The surface covered in this run was a largely helical face of a PIN domain nuclease from Desulfurococcales, along with an adjoining loop. It mixed hydrophobic side chains with charged ones and exposed backbone. The binder was a 112-residue nanobody, numbered here sequentially along its chain. All structures and effects were computed, and none was tested by experiment.

Target sequence (possibly one domain of the protein): MNKKDYQILLDTSFLLPFLGFKTDDIIINTLPKLRRYYLYYSDLSLLEALWKISKIVKKENLEIIIEGIRLIKKDLYHIRLDERAIEIAINLYMLGHKDLIDDLLYGIAISQDLMFLSIDRSLESFIKEHGYENVFIHPEEIE

Starting nanobody: EVQLVESGGGLVQAGGSLRLSCVASGITSRLLFMAWYRQPPGNERDWVATILNNYKGYADSVKGRFTVSRDNAKNTLYLQMNSLEPEDTATYYCWDVDNRIWGQGTLVTVSS

Here is the predicted structure of the unmutated complex.
Amino acid sequence: MNKKDYQILLDTSFLLPFLGFKTDDIIINTLPKLRRYYLYYSDLSLLEALWKISKIVKKENLEIIIEGIRLIKKDLYHIRLDERAIEIAINLYMLGHKDLIDDLLYGIAISQDLMFLSIDRSLESFIKEHGYENVFIHPEEIE
Amino acid sequence: EVQLVESGGGLVQAGGSLRLSCVASGITSRLLFMAWYRQPPGNERDWVATILNNYKGYADSVKGRFTVSRDNAKNTLYLQMNSLEPEDTATYYCWDVDNRIWGQGTLVTVSS
């Protein structure tokens, strides 16, 4: 088993519970199992999560969100966007996959040799159709 | 170092209730990312419930019957188990996800 099999980039949905927001039950079931892996987050996912909750966030949520960010920084490794990830993402976007944040997250996983944990199958299907490397891992594969 | 000690297990009749406690000791424990697991006799540990920040999640088999909660002042994680069934018979463990520490477990036996 190579080093990549233990290195996982989390998509945005996995950050939402840290910030105190409801998500699919499969995610909360999966998160405790992930502690045996090296887990990464991108500021792209954090921004997307904050954007999604911005429509419903209230003053009373602020303390919960700040504690969530502290926990994310404690429990997860930070990973930065690089030039190769951007190139991959723009190519996917021009080919027709119009979710730029997901494209960038995929690009990071490829560029930095990580598995990409997601519950959405749309991008996985798209990259397979276009001959790209499949680095996706799904909750049911986590043990 | 963080240490977890479960208590509150025992023998209970079907339909009954128990409250399990998991007391954490250790300077760095904030109980922000904790889980309950259970190990039925002769089986592997199964996920029961998770508390992460203020979010709570439950396995389908216990949803609506079990409630996880946290009292930070007492450094204690709770599992309130209602409407117990014989298939809930197991050793229950608390798991500190951040520190990767298991408690010793507390046995729950539900008689029919």
């Amino acid at each position: 088993m190579n080093k990549k099999d233990y290195q996982i980039l989390l998509d945005t949905s996995f950050l939402l519970p840290f910030l105190g927001f409801k998500t699919d039950d499969i995610i909360i079931n999966t998160l405790p199992k992930l502690r045996r892996y090296y887990l990464y987050y991108s500021d792209l996912s954090l921004l997307e999560a904050l954007w999604k909750i911005s429509k419903i966030v209230k003053k009373e949520n602020l303390e919960i969100i700040i504690e969530g960010i502290r926990l994310i920084k404690k429990d997860l490794y930070h990973i930065r966007l690089d030039e190769r990830a951007i190139e991959i993402a723009i190519n996917l976007y021009m080919l027709g996959h119009k979710d730029l944040i997901d494209d960038l997250l995929y690009g990071i996983a490829i560029s930095q040799d990580l598995m990409f944990l997601s519950i959405d199958r749309s991008l996985e299907s798209f990259i397979k159709e276009h001959g790209y490397e499949n680095v996706f891992i799904h909750p049911e594969e986590i043990e | 170092e963080v240490q977890l000690v479960e208590s509150g297990g025992g023998l209970v009749q079907a339909g009954g209730s128990l409250r399990l406690s998991c007391v954490a000791s250790g300077i760095t424990s904030r109980l922000l990312f904790m889980a309950w697991y259970r190990q039925p006799p002769g089986n592997e540990r199964d996920w029961v419930a998770t508390i992460l920040n203020n979010y709570k999640g439950y396995a389908d088999s216990v949803k609506g019957r079990f409630t996880v909660s946290r009292d930070n002042a007492k450094n204690t994680l709770y599992l309130q188990m209602n409407s117990l069934e014989p298939e809930d018979t197991a050793t229950y463990y608390c798991w500190d996800v951040d520190n990767r520490i298991w408690g010793q477990g507390t046995l729950v036996t539900v008689s029919s």

At the outset, the binder's F33 and L52 rested on target F18, its framework W47 lay against I28 and N29, and its R30 and K63 formed salt bridges with E67 and D25. Each design was built on, and compared with, the current lead, meaning the best sequence up to that point.

## Design 1: V97W and R100D

Together, these CDR3 changes were predicted to boost binding greatly. V97 had made no steady contact, whereas the tryptophan packed against target L34, R35, L39 and D75 and hydrogen-bonded to R35 and D75. Its large ring, with an NH donor, plausibly suited this mixed patch. Binder R100 had hydrogen-bonded to the backbone of R35, while the aspartate packed against that residue, replacing a like charge with an opposite one. Neither change was tested alone, and both were carried forward.

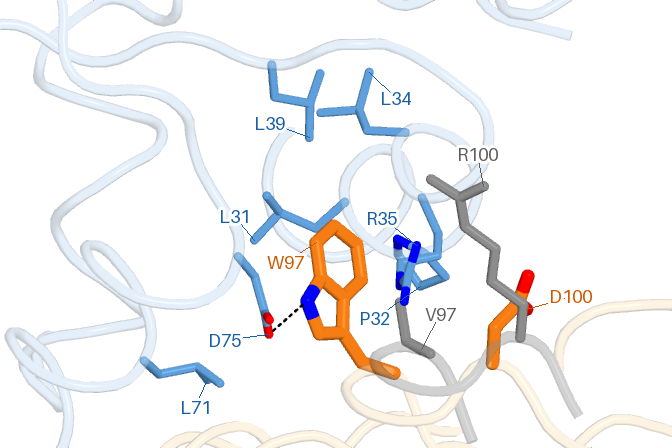
V97W and R100D near target L34, R35, L39 and D75, with old side chains in gray, new ones in orange and target residues in blue. These views use one predicted model apiece and draw its polar contacts as dashes; a bond that most other predictions lack is treated as absent in the text.

## Design 2: F33Y and L52A

Predicted binding diminished sharply with this pair. F33 in CDR1 had packed on target F18, L31 and P32, and L52 in CDR2 on P17 and F18. The new complex could not be modelled reliably, so there were no new contacts to interpret. Adding a hydroxyl and removing most of a leucine may have undermined the hydrophobic fit.

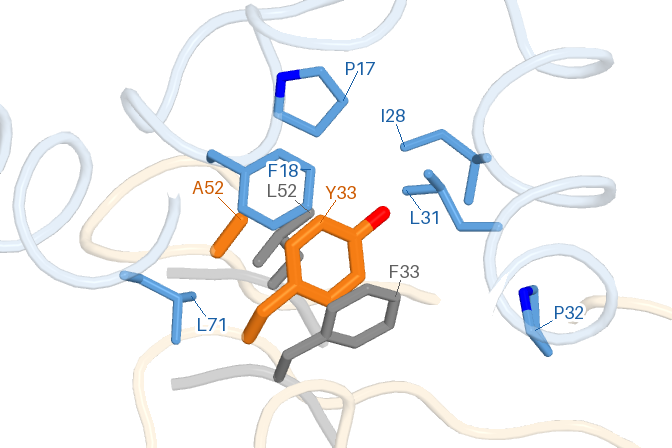
F33Y and L52A beside target P17, F18, L31 and P32.

## Design 3: L52I and W97H

These changes were also predicted to diminish binding substantially. The isoleucine in CDR2 kept leucine's contacts with target P17 and F18 and added I28 and L31. In CDR3, histidine retained a hydrogen bond to D75 but lost tryptophan's packing on L34, R35 and L39. The smaller ring seemed the likelier cause, although isoleucine's different branching could have contributed.

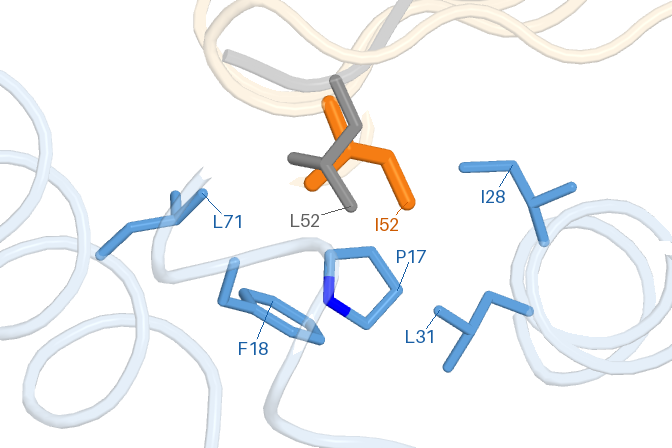
L52I among target P17, F18, I28 and L31.

## Design 4: Y58N and D100W

The prediction here was greatly diminished binding. CDR2 position 58 only grazed target N29 with either side chain. W100 in CDR3 packed on R35, as aspartate had, and added a hydrogen bond to D75, but the binder's F33 lost P32 and its K63 lost the salt bridge to D25. The bulkier, uncharged residue may have shifted the binder, though Y58N could not be excluded.

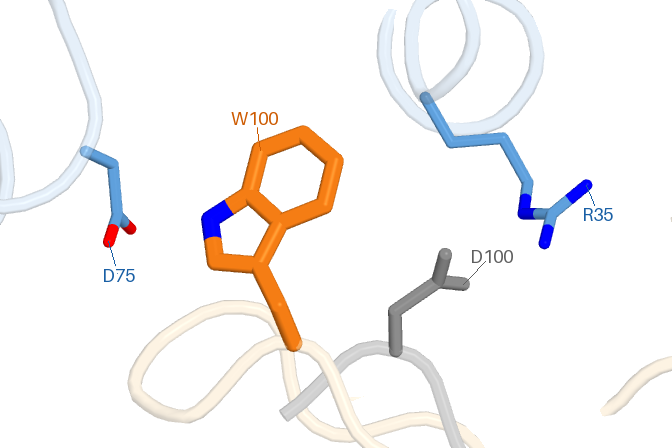
D100W next to target R35 and D75.

## Design 5: K56T

This CDR2 change left predicted binding essentially unchanged. The lysine had no stable contact, and threonine merely brushed target I28. The neighboring binder Y55 picked up packing on G20 and F21 without evident benefit, and the current lead stayed in place.

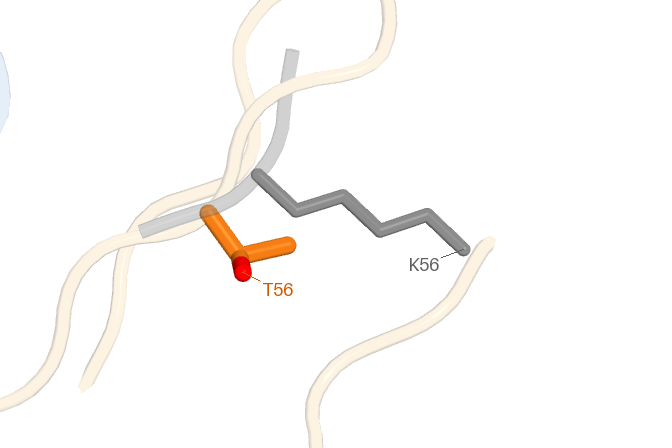
K56T, with no target residue close enough to be drawn.

## Design 6: N53L and D98K

This combination was predicted to diminish binding. N53 in CDR2 had hydrogen-bonded to the backbone of target F18 and I64, whereas leucine could only pack against them. In CDR3, D98 had formed a salt bridge with K74 while sitting near the like-charged D75. Lysine reversed that arrangement, pairing with D75 but facing K74. Either the lost hydrogen bonds or the charge reversal could have been responsible.

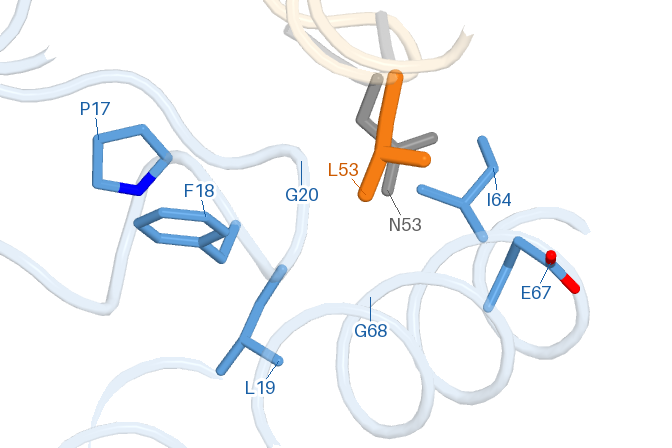
N53L near target P17, F18, G20 and I64.

## Design 7: Y55N

A large boost in binding was predicted for this single CDR2 change, which joined the current lead. Asparagine preserved tyrosine's packing on target P17, K22 and I28 and its hydrogen bond to the T23 backbone, and added a bond to the F21 backbone. The binder's N53 and N54 also gained hydrogen bonds to the backbone of P17 and G20. Replacing the long, hydroxyl-tipped side chain apparently let CDR2 settle better against the target loop.

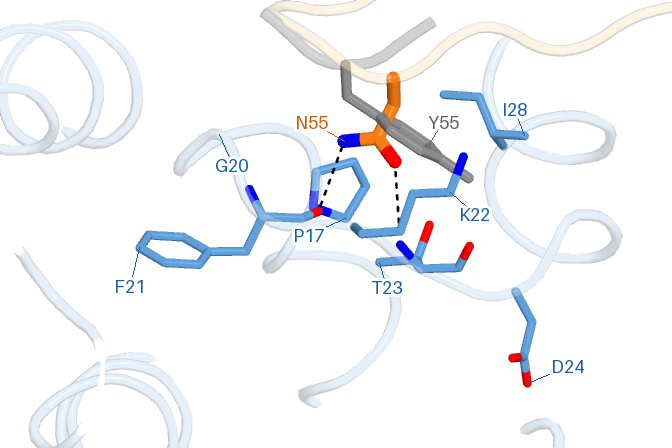
Y55N against target P17, F21, K22, T23 and I28.

## Design 8: R30Y and D98R

Binding was predicted to diminish with these substitutions. Tyrosine in CDR1 gave up R30's salt bridge to target E67 and found no lasting replacement. R98 in CDR3 paired with D75 instead of K74 and no longer packed on L71. As in design 6, a positive residue at 98 accompanied a decline, suggesting that aspartate suited the site better, though both designs carried another change.

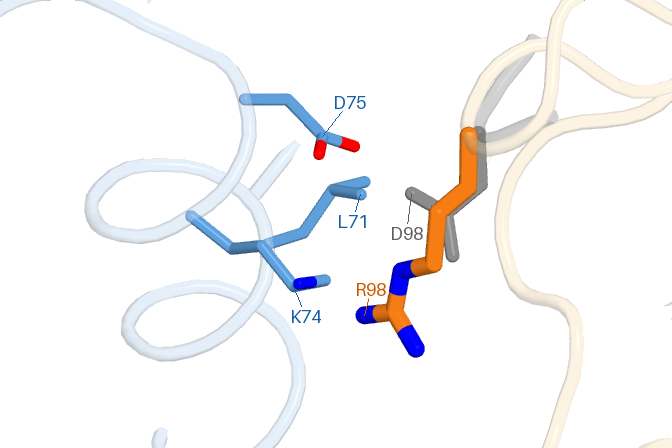
D98R beside target L71, K74 and D75.

## Design 9: F33Y and D100A

For this pair, predicted binding was much diminished. Y33 in CDR1 only skimmed target F18, L31 and P32, where phenylalanine had packed, and A100 in CDR3 lost contact with R35. The binder's W95 and W97 also lost P32 and L34, respectively. Both designs containing F33Y fared badly, consistent with a hydroxyl being unwelcome in this hydrophobic patch, but neither isolated it.

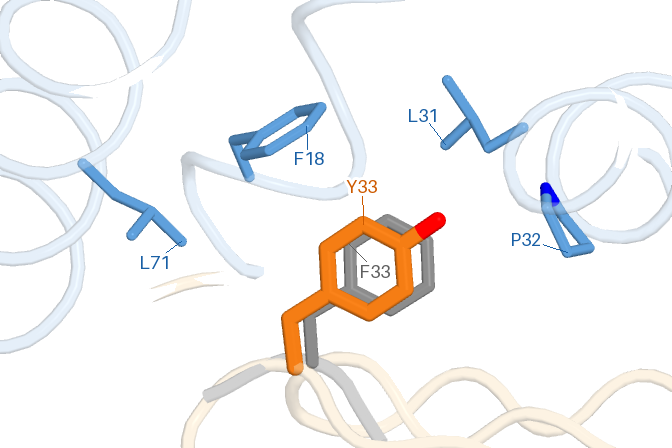
F33Y facing target F18, L31, P32 and L71.

## Design 10: R30N and N53Y

Predicted binding held about level, and neither change was kept. N30 in CDR1 reduced the salt bridge with target E67 to a glancing contact. Y53 in CDR2 traded asparagine's bonds to the P17 and F18 backbone for one to the I64 backbone, while packing on F18, G20 and I64. Either the original interactions were dispensable or the new ones compensated for them.

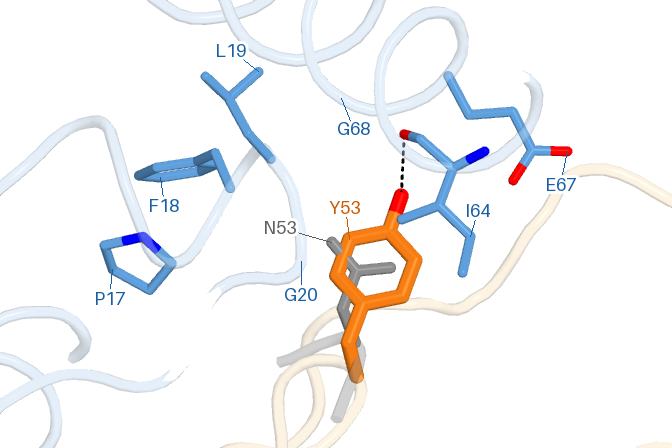
N53Y near target P17, F18, G20 and I64.

## Design 11: S29R and L32I

These CDR1 changes were predicted to boost binding, and both entered the current lead. S29 had only brushed target R70, while arginine formed a salt bridge with E67, taking over from the binder's R30. I32 kept leucine's packing on L71 but left E67, and binder W97 gained contact with F18. Because the salt bridge was only relocated, any benefit may have come from better geometry, and it could not be assigned to one change.

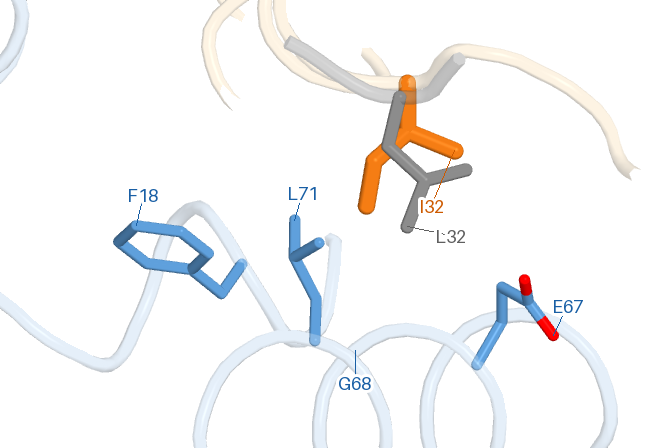
L32I near target F18, E67 and L71.

## Design 12: R30T and L52F

The pair was predicted to diminish binding. R30 in CDR1 now only grazed target I64, so threonine's lack of contact seemed a small loss. F52 in CDR2 stayed on P17 and F18 and exchanged I28 for L31, but the binder's F33 lost F18. The larger ring may have crowded its neighbor off their shared patch.

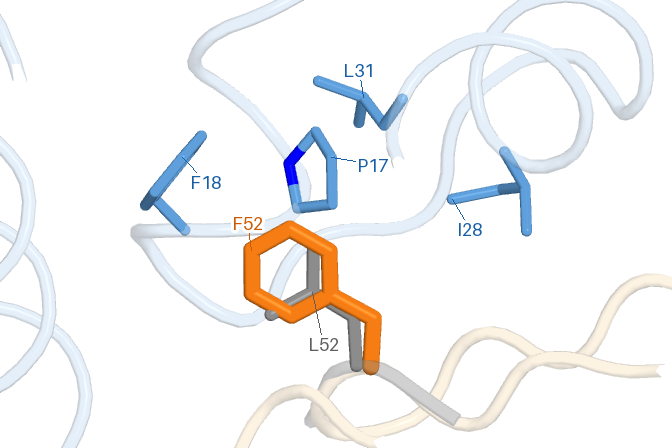
L52F among target P17, F18, I28 and L31.

## Design 13: R29Y and G57Y

Introducing these tyrosines greatly diminished predicted binding. Y29 in CDR1 lost the salt bridge to target E67 and made no steady contact. In CDR2, where glycine had just skimmed I28 and N29, Y57 packed on K22, T23 and I28 and hydrogen-bonded to the T23 backbone. However, the binder's N53 and N54 lost bonds to P17 and K22. The added bulk may have disturbed CDR2, compounding the lost charge pair.

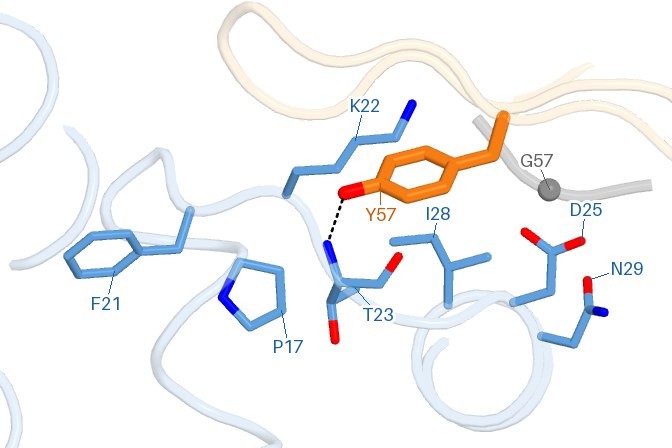
G57Y beside target K22, T23, I28 and N29.

## Design 14: R30K and N55F

No clear difference in binding was predicted, so the current lead stood. CDR1 position 30 remained peripheral, grazing target E67 instead of I64. F55 in CDR2 replaced asparagine's hydrogen bonds to F21 and T23 with packing on P17, G20, F21 and K22, and kept I28. Packing could apparently substitute for those bonds, so ring size alone did not explain why tyrosine had done worse here.

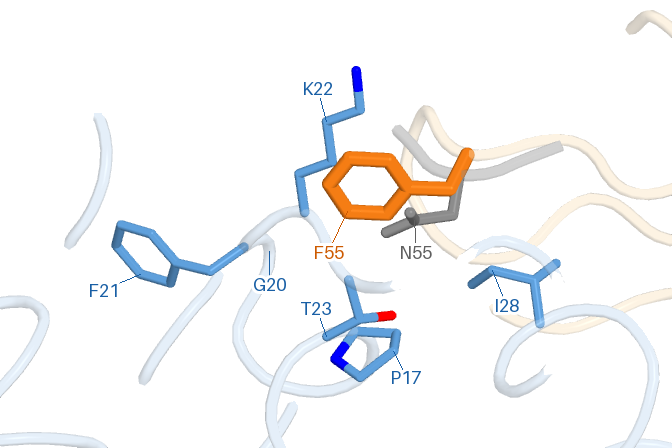
N55F against target P17, G20, F21, K22 and I28.

## Design 15: K56M and D100E

These changes made little difference to predicted binding and were not retained. Methionine in CDR2 brushed target I28 just as lysine had. Glutamate in CDR3 packed on R35 like aspartate, suggesting that either acidic side chain could serve there.

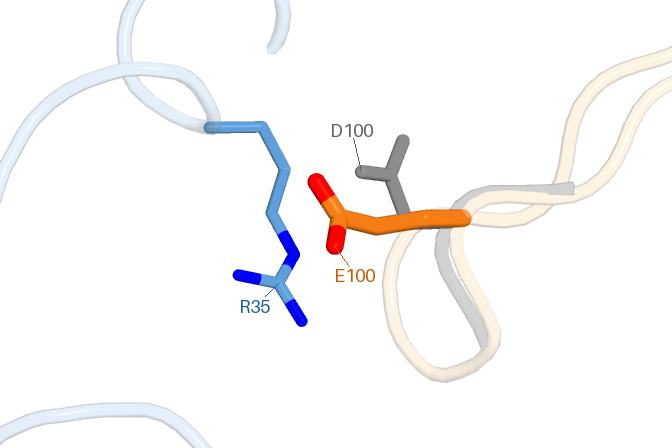
D100E next to target R35.

## Design 16: G57L and W95L

Binding was predicted to diminish steeply. L57 in CDR2 turned glycine's light touch on target I28 into packing, while L95 in CDR3 kept R35 but lost tryptophan's contact with P32. The binder's F33 also lost L31 and P32, and W47 lost N29. Added bulk at 57, reduced bulk at 95, or both may have loosened the fit along this helix.

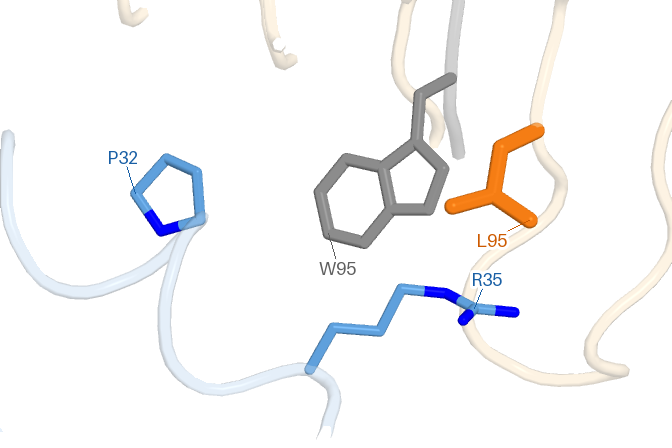
W95L near target P32 and R35.

## Design 17: Y58F

Removing this CDR2 hydroxyl had no appreciable effect on predicted binding. Both rings made only marginal contact with target N29, so the hydroxyl probably contributed little. The change was not carried forward.

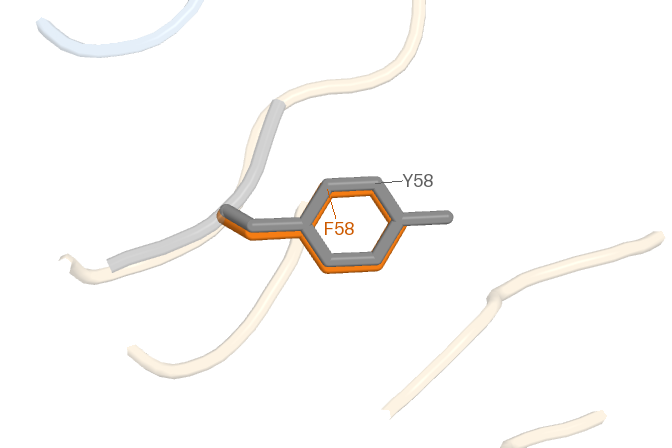
Y58F, with no target residue near enough to be shown.

## The overall best design

Design 11 finished as the best, carrying S29R, L32I, Y55N, V97W and R100D. Its interface was modelled with confidence, and it was predicted to bind far better than the starting nanobody.

Final nanobody: EVQLVESGGGLVQAGGSLRLSCVASGITRRLIFMAWYRQPPGNERDWVATILNNNKGYADSVKGRFTVSRDNAKNTLYLQMNSLEPEDTATYYCWDWDNDIWGQGTLVTVSS

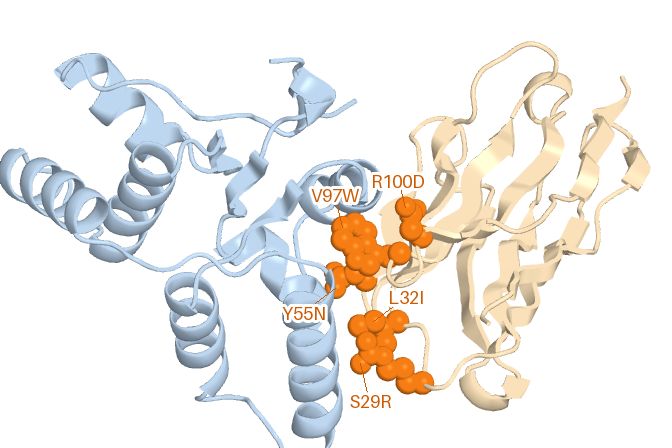
The whole final complex, with the target in pale blue, the binder in pale orange and side chains that differ from the start as orange spheres.

## What the predictions favored

Most changes came in pairs, so these preferences were largely inferred. The predictions favored a closely fitted hydrophobic center, with binder F33 and L52 on target P17, F18, I28, L31 and P32, supported by W47, T50 and W95. In CDR3, they favored tryptophan at 97, spanning target L34, R35 and L39 and hydrogen-bonding to D75, with aspartate at 98 beside K74 and an acidic residue at 100 beside R35.

Along the target's P17 to T23 stretch, the favored arrangement was asparagines at binder 53 to 55 bonding to the backbone. Y55N was the only gain traced to a single change, although phenylalanine at 55 and tyrosine at 53 appeared tolerable. In CDR1, the predictions favored R29 paired with target E67, together with I32 on L71. Binder positions 30 and 56 seemed permissive, and 58 accepted either tyrosine or phenylalanine.

The choices to avoid, on these predictions, were tyrosine at 33 or 55, replacing L52, smaller residues at 95 or 97, bulk at 57, positive charge at 98, and losing the charge at 29 or 100. Extra contacts from a new side chain were a poor guide when its neighbors lost theirs.